The target is a glycosyltransferase family 25 protein from Acinetobacter bereziniae, possibly a single domain of it. Its site combines a helical face rich in aromatic side chains with a strand whose backbone is open to pairing. The binder, a 93-residue minibinder, lays a helix against that face and a strand along that edge.

Target sequence: MNFVISLASAKERRLHIVNEFQAQNIEFIFFDAIQPEQISSMEEKYGISLINSGLTAGEKACFFSHVEIWNIAVSKEMKYIAIFEDDVFFS

Starting binder: MELRKVRTPEDLYAVLRDPGYRFLAALAAAEAGGREPVVRQVRLQVSDDRVLVLTFRYTPVRLRSGRVILVEQLAVYDDGDPPIDLELPYNVS

A model of the two together, with the target as the first chain:
Amino acid sequence: MNFVISLASAKERRLHIVNEFQAQNIEFIFFDAIQPEQISSMEEKYGISLINSGLTAGEKACFFSHVEIWNIAVSKEMKYIAIFEDDVFFS
Amino acid sequence: MELRKVRTPEDLYAVLRDPGYRFLAALAAAEAGGREPVVRQVRLQVSDDRVLVLTFRYTPVRLRSGRVILVEQLAVYDDGDPPIDLELPYNVS
């Protein structure tokens, strides 16, 4: 399964991805990017703190987006995934 | 290394922490001009009798915008099974 990380509110970037992946006949699903306000709930979920990590809020949100997708892949027994940003093109 | 049986999100993170920091390190290297893919493998015990191998590949890509990202692939297979090929079937820009 292919995942595309994109904000739920990013309508134009999501339309770009729908058009780009459809043109290549590539199956995908969106992952709603973890936002900075969700960092505390993610830390609680995993029983960790990133306060002393030296990461910015954006970097922490990005980190948790990938960890959450990996959790989905293991939990759903997906044998293969790929993860893309919402501004990619295929050639 | 002693495998930890995964029962909770905390157990899963204990395995996934290293791939997570490797992702961030690989991204920083790519932003600094590195072009080499990074491969990281970990083992995850999901039951008394089942161990999964998780193989991560982080591939630097320069997008049309000039932004540098990693395209990330993850293969999940039983320990002892043949590895899954992680070459991208697409040209990404």
């Amino acid at each position: 399964m292919n995942f595309v990380i994109s904000l739920a509110s990013a309508k134009e970037r999501r339309l770009h991805i729908v058009n780009e992946f459809q043109a290549q006949n590539i199956e995908f699903i969106f992952f709603d990017a973890i936002q900075p306000e969700q960092i505390s709930s993610m830390e609680e979920k995993y029983g960790i703190s990133l306060i002393n990590s030296g990461l910015t809020a954006g970097e922490k949100a990005c980190f948790f987006s990938h960890v959450e997708i990996w959790n989905i892949a293991v939990s759903k027994e997906m044998k293969y995934i790929a993860i893309f940003e919402d501004d990619v093109f295929f050639s | 290394m002693e495998l930890r049986k995964v029962r909770t999100p905390e157990d899963l993170y204990a395995v996934l922490r290293d791939p997570g920091y490797r992702f961030l390190a690989a991204l920083a290297a790519a932003e600094a001009g590195g072009r080499e893919p990074v491969v990281r493998q970990v083992r995850l015990q999901v039951s008394d009798d089942r161990v999964l191998v998780l193989t991560f590949r982080y591939t630097p890509v320069r997008l049309r915008s000039g932004r540098v990202i990693l395209v990330e692939q993850l293969a999940v297979y039983d320990d002892g099974d043949p590895p899954i090929d992680l070459e991208l079937p697409y040209n990404v820009s």

Nothing here comes from a lab measurement: every structure and every effect is a computed prediction. Mutations are always in the binder, and each mutant is built on and compared with the running best, initially the starting design.

Binder Tyr21 grazes target Leu50 and Phe63, Leu86 rests on target Tyr80, and Asn91 pairs its backbone with target Ser91. Would swapping the running best for the Tyr21→Phe, Leu86→Tyr, Asn91→Glu mutant improve predicted binding?

Result: No, a large setback. Phe21 meets target Trp70, Tyr86 stays on Tyr80, and Glu91 adds a hydrogen bond to Ser91. The start of the binder's helix loses touch with target Lys45 and Tyr46, but no single mutation can be blamed.

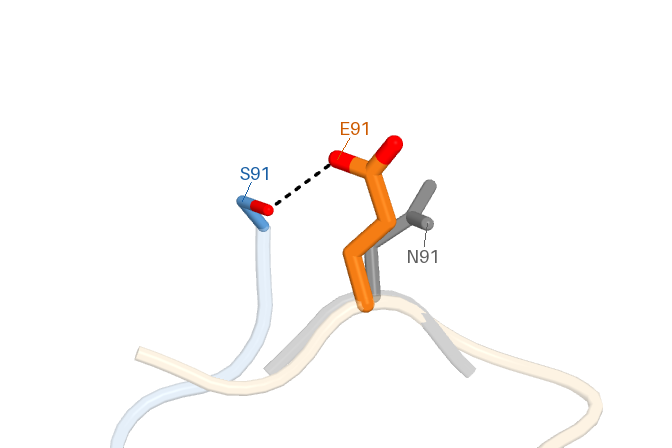
Asn91→Glu beside target Ser91, with the old side chain gray, the new one orange and target residues blue, as in all the close-ups. In every panel, a dashed line is a polar contact in that particular model; the text goes by what most predictions agree on, which may be fewer bonds.

Binder Ile69, in the pairing strand, lies against target Glu85. If we introduce Ile69→Lys, does predicted binding go down?

Result: Yes, it drops. Lys69 forms salt bridges with target Glu85 and Asp87, while binder Arg67 loses its bridge to Glu85. Perhaps the added charge cannot make up for losing isoleucine, whose branched shape suits a strand.

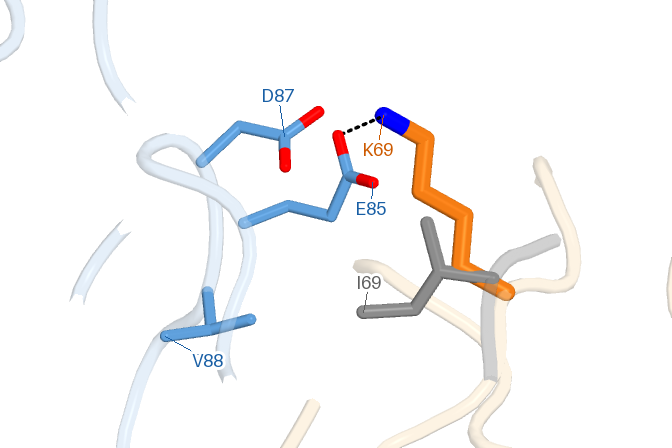
Ile69→Lys with target Glu85, Asp87 and Val88.

Binder Gln73 touches target Tyr80 and hydrogen-bonds to it. Is Gln73→Leu neutral for predicted binding?

Result: No, it is highly detrimental, and the binder can no longer be placed with confidence. Leucine's side chain cannot hydrogen-bond, which suggests that the polar link to Tyr80 helps anchor the strand.

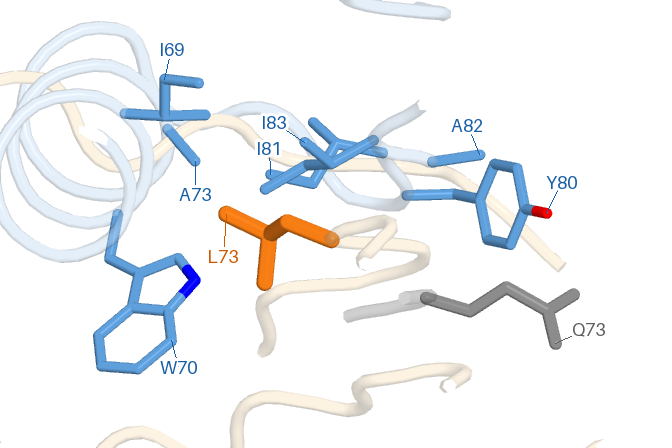
Gln73→Leu, laid onto the earlier design's pose, with target residues including Tyr80, Ile81 and Ala82.

Binder Asn91 holds target Ser91 through its backbone. Is it true that Asn91→Asp would leave predicted binding unaffected?

Result: Yes, essentially unaffected. Asp91 keeps the pairing, probably because that bond does not involve the side chain.

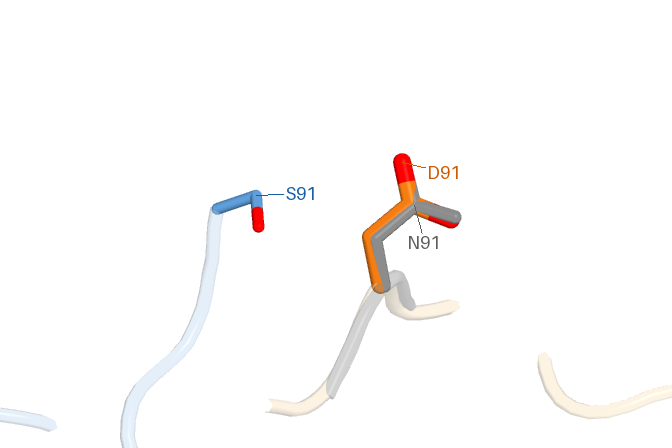
Asn91→Asp beside target Ser91.

Binder Leu24 sits on target Leu55 and Phe63. Binder Glu72 hydrogen-bonds to target His66 and Trp70 and pairs with Ile83, while Asn91 pairs with target Ser91. With Leu24→Met, Glu72→Tyr and Asn91→Leu, should we expect improvement?

Result: No, expect a steep decline. The binder shifts, although Met24 keeps the same partners. Tyr72 still pairs with Ile83 but loses the side-chain hydrogen bonds, and Leu91 leaves Ser91 for target Phe21, Ile26 and Phe84. Either loss could contribute.

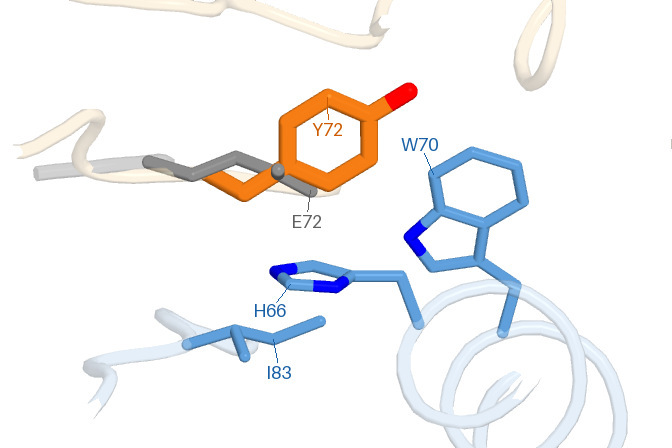
Glu72→Tyr with target His66, Trp70 and Ile83.

Binder Leu16, in the helix, leans on target Trp70. Would the Leu16→Gln mutant improve on the running best?

Result: No, a predicted setback. Gln16 leaves Trp70 and hydrogen-bonds to target Asn71. The likely cost is giving up hydrophobic cover of the tryptophan ring.

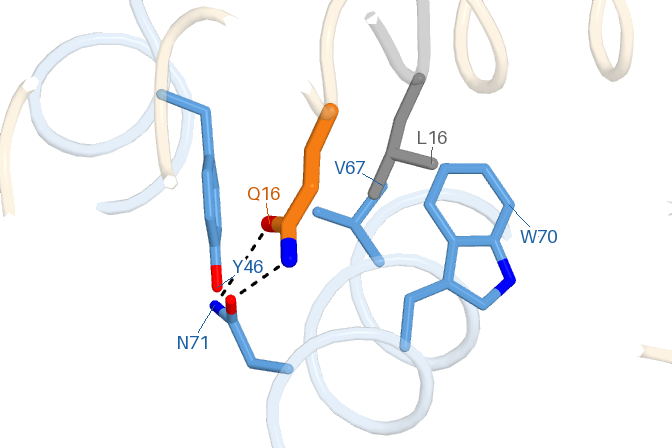
Leu16→Gln with target Tyr46, Val67, Trp70 and Asn71.

Binder Phe23, further along the helix, touches target His66. If we introduce Phe23→Tyr, does predicted binding go down?

Result: No, it goes up sharply, and this becomes the running best. Tyr23 hydrogen-bonds to His66 and nestles against target Phe63 and Trp70 as well. A ring with a polar tip seems to suit this aromatic, partly polar patch. Binder Pro9 and Glu10 lose contact with target Tyr46 even here, so those contacts appear dispensable.

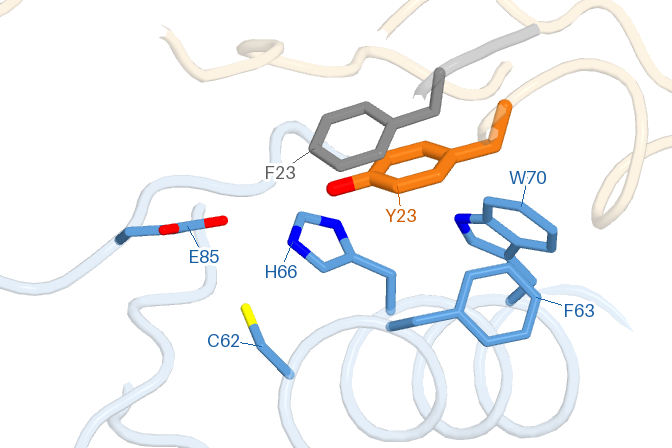
Phe23→Tyr with target residues including Phe63, His66 and Trp70.

Binder Leu16 now touches target Tyr46, Trp70 and Asn71, Arg64 rests on target Phe89, and Gln73 bonds to target Tyr80. Is combining Leu16→Ser, Arg64→Phe and Gln73→Val neutral for predicted binding?

Result: No, it is highly detrimental, leaving no reliable model of the complex. Losing Leu16 and losing Gln73 each hurt earlier, so both are suspects, while the effect of Phe64 is unknown.

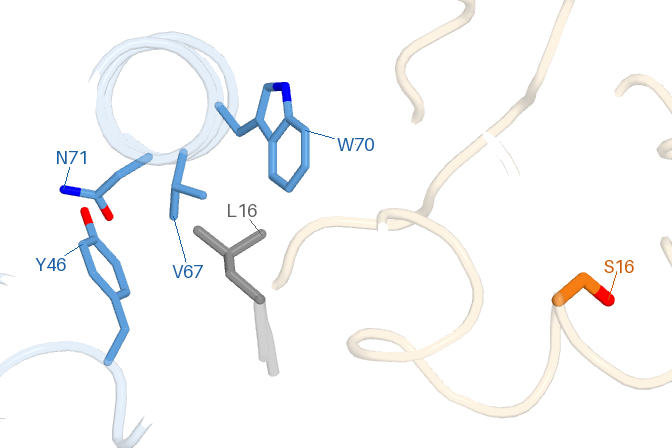
Leu16→Ser, laid onto the earlier design's pose, with target Tyr46, Val67, Trp70 and Asn71.

Binder Arg67 forms salt bridges with target Glu85 and Asp87, but also lies near the positive target Arg13. Would Arg67→Gln leave predicted binding unaffected?

Result: Yes, essentially unaffected. Gln67 only brushes Asp87. The lost attraction and the relieved repulsion may cancel, or both may be weak.

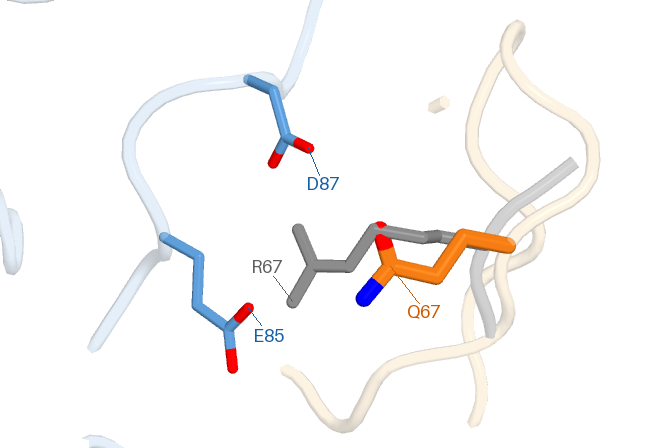
Arg67→Gln with target Glu85 and Asp87.

Binder Leu63 lies against target Asp87 and Val88. With Leu63→Thr, should we expect the binder to improve?

Result: No, expect no meaningful change. Thr63 gives up Val88 and hydrogen-bonds to Asp87, apparently an even trade.

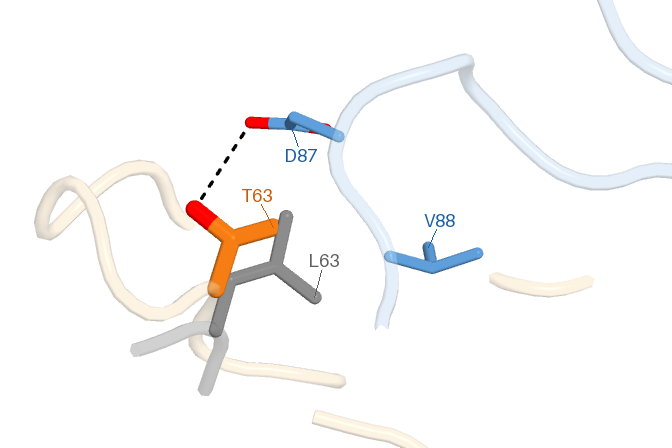
Leu63→Thr with target Asp87 and Val88.

Binder Pro19 touches target Trp70, Tyr21 now touches target Ile48, and Glu72 bonds to target His66, Trp70 and Ile83. Would the Pro19→Lys, Tyr21→Asn, Glu72→Thr mutant improve predicted binding?

Result: Yes, an improvement, and all three mutations pass into the running best. Lys19 stays on Trp70, Asn21 has no lasting partner, and the smaller Thr72 preserves the hydrogen bonds. Binder Tyr23 keeps its packing but loses its bond to His66. Threonine suits strands, and removing proline may steady the helix, but the credit cannot be divided.

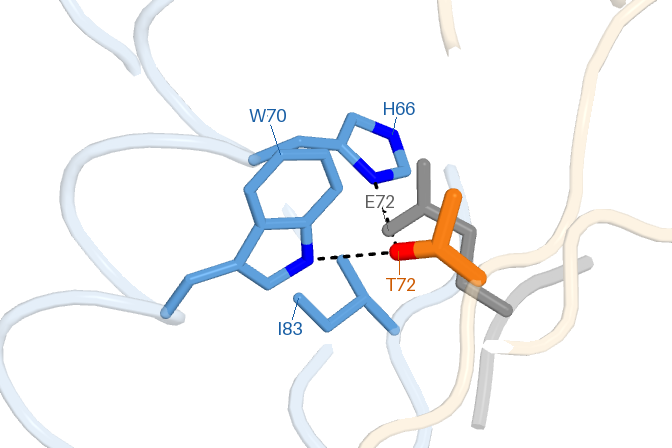
Glu72→Thr with target His66, Trp70 and Ile83.

Binder Gly20 makes only glancing contact with target Phe63 and Trp70. If we introduce Gly20→Ala, does predicted binding go down?

Result: No, it holds steady. The new methyl group reaches Phe63, so there seems to be room for it but little to gain.

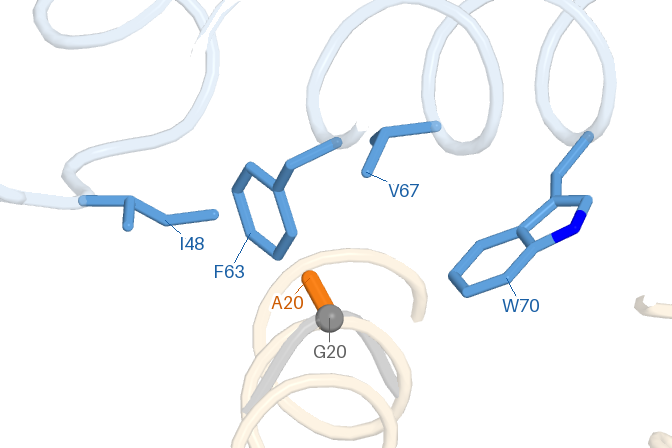
Gly20→Ala with target Ile48, Phe63, Val67 and Trp70.

Binder Glu31 sits near the similarly charged target Glu59. Binder Phe56 and Leu74 both touch target Trp70, and Leu74 also packs and pairs with target Ile81. Is combining Glu31→Arg, Phe56→Trp and Leu74→Val neutral?

Result: Yes, neutral in the prediction. Arg31 forms a salt bridge with Glu59, while Trp56 and Val74 keep the old contacts. Turning repulsion into attraction brings no net gain in this combination.

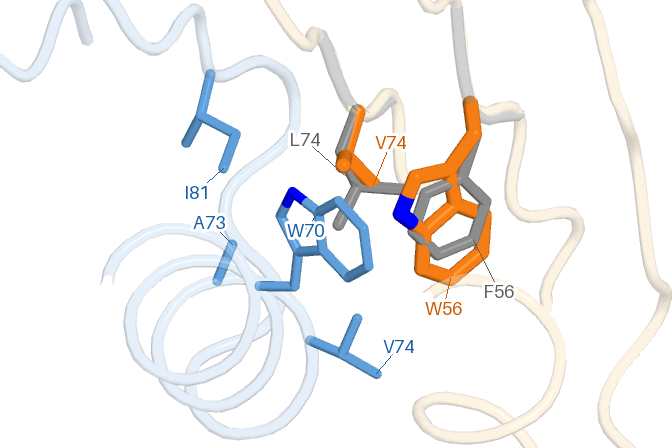
Leu74→Val and Phe56→Trp with target Trp70, Ala73, Val74 and Ile81.

Binder Leu27 grazes target Leu55, Leu74 meets target Trp70 and Ile81, and Ala75 skims target Lys79 and Tyr80. Would Leu27→Glu, Leu74→Ile and Ala75→Gly leave predicted binding unaffected?

Result: No, it would drop. Glu27 finds no stable partner, Ile74 keeps the old contacts, and Gly75 just brushes Lys79. Binder Thr72 loses its bond to target His66 as Tyr23 regains one. Glycine may loosen the strand, though the mutations are not tested separately.

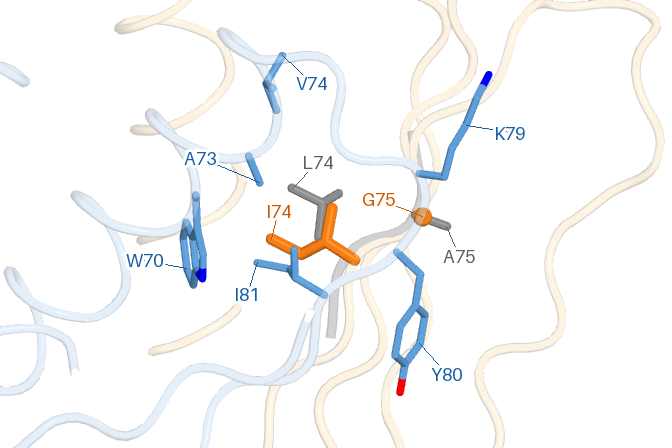
Leu74→Ile and Ala75→Gly with target residues including Trp70, Lys79, Tyr80 and Ile81.

Binder Phe56 touches target Trp70, Ala75 lies lightly by target Lys79 and Tyr80, and Asn91 pairs with target Ser91. With Phe56→His, Ala75→Ser and Asn91→Thr, should we expect improvement?

Result: No, expect no meaningful change. Each new residue keeps its predecessor's contacts, and position 56 appears to accept a range of rings.

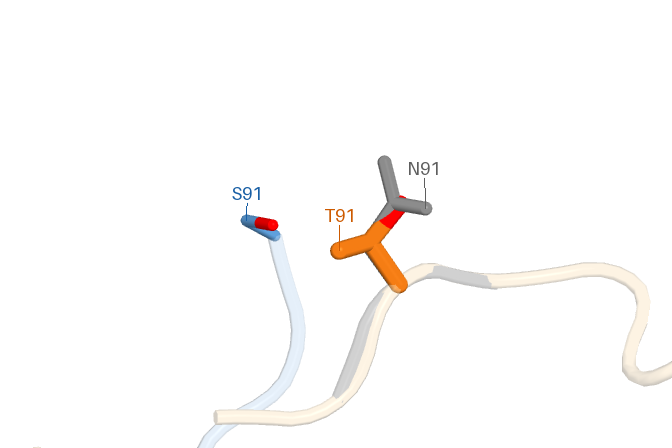
Asn91→Thr beside target Ser91.

Binder Ser93 pairs its backbone with target Phe89. Would the Ser93→Asn mutant improve on the running best?

Result: No, it is predicted to be a lateral change. Asn93 makes the same backbone bond, so the side chain probably matters little.

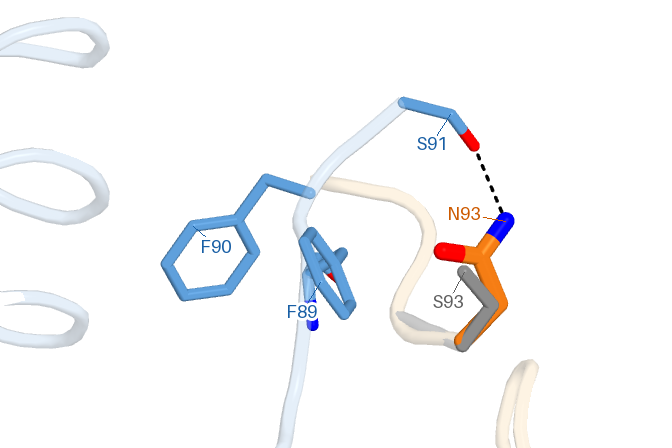
Ser93→Asn with target Phe89, Phe90 and Ser91.

Binder Leu54 touches target Val74, Arg64 rests on target Phe89, and Gln73 bonds to target Tyr80 while touching Ala82. If we introduce Leu54→Val, Arg64→Tyr and Gln73→Leu, does predicted binding go down?

Result: Yes, it drops steeply, and the binder's placement becomes uncertain. Gln73→Leu did this alone earlier, making it the likeliest cause.

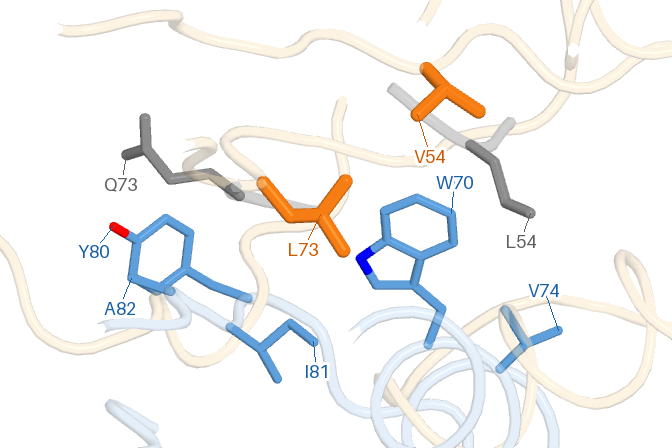
Gln73→Leu and Leu54→Val, laid onto the earlier design's pose, with target Trp70, Val74, Tyr80, Ile81 and Ala82.

The overall best design carries Pro19→Lys, Tyr21→Asn, Phe23→Tyr and Glu72→Thr. Its interface is modelled with confidence, and it is predicted to bind far better than the starting design.

Final binder: MELRKVRTPEDLYAVLRDKGNRYLAALAAAEAGGREPVVRQVRLQVSDDRVLVLTFRYTPVRLRSGRVILVTQLAVYDDGDPPIDLELPYNVS

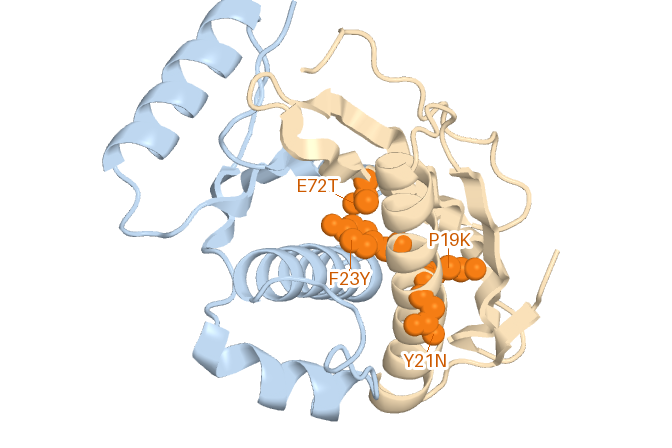
The whole final complex, with the target pale blue, the binder pale orange and side chains that differ from the start as orange spheres.

The predictions favor a binder that surrounds target Trp70 and pairs a strand with target Lys79, Ile81 and Ile83. In the binder's helix, they favor tyrosine at 23 against target Phe63, His66 and Trp70, and hydrophobic leucine at 16. In its strand, they favor isoleucine over lysine at 69, a residue at 72 that can hydrogen-bond to His66 and Trp70, and glutamine at 73 for target Tyr80. A ring at 56 and an aliphatic side chain at 74 complete the packing on Trp70, with some freedom in each.

Binder positions 63 and 67 tolerate the neutral polar residues tried, as do 91 and 93, which bond through the backbone. Added salt bridges bring no predicted gain in these mutants. The clearest things to avoid are a hydrophobic replacement for Gln73 and a polar one for Leu16. Tyrosine at 72 and glycine at 75 also deserve caution, though each is seen only alongside other mutations.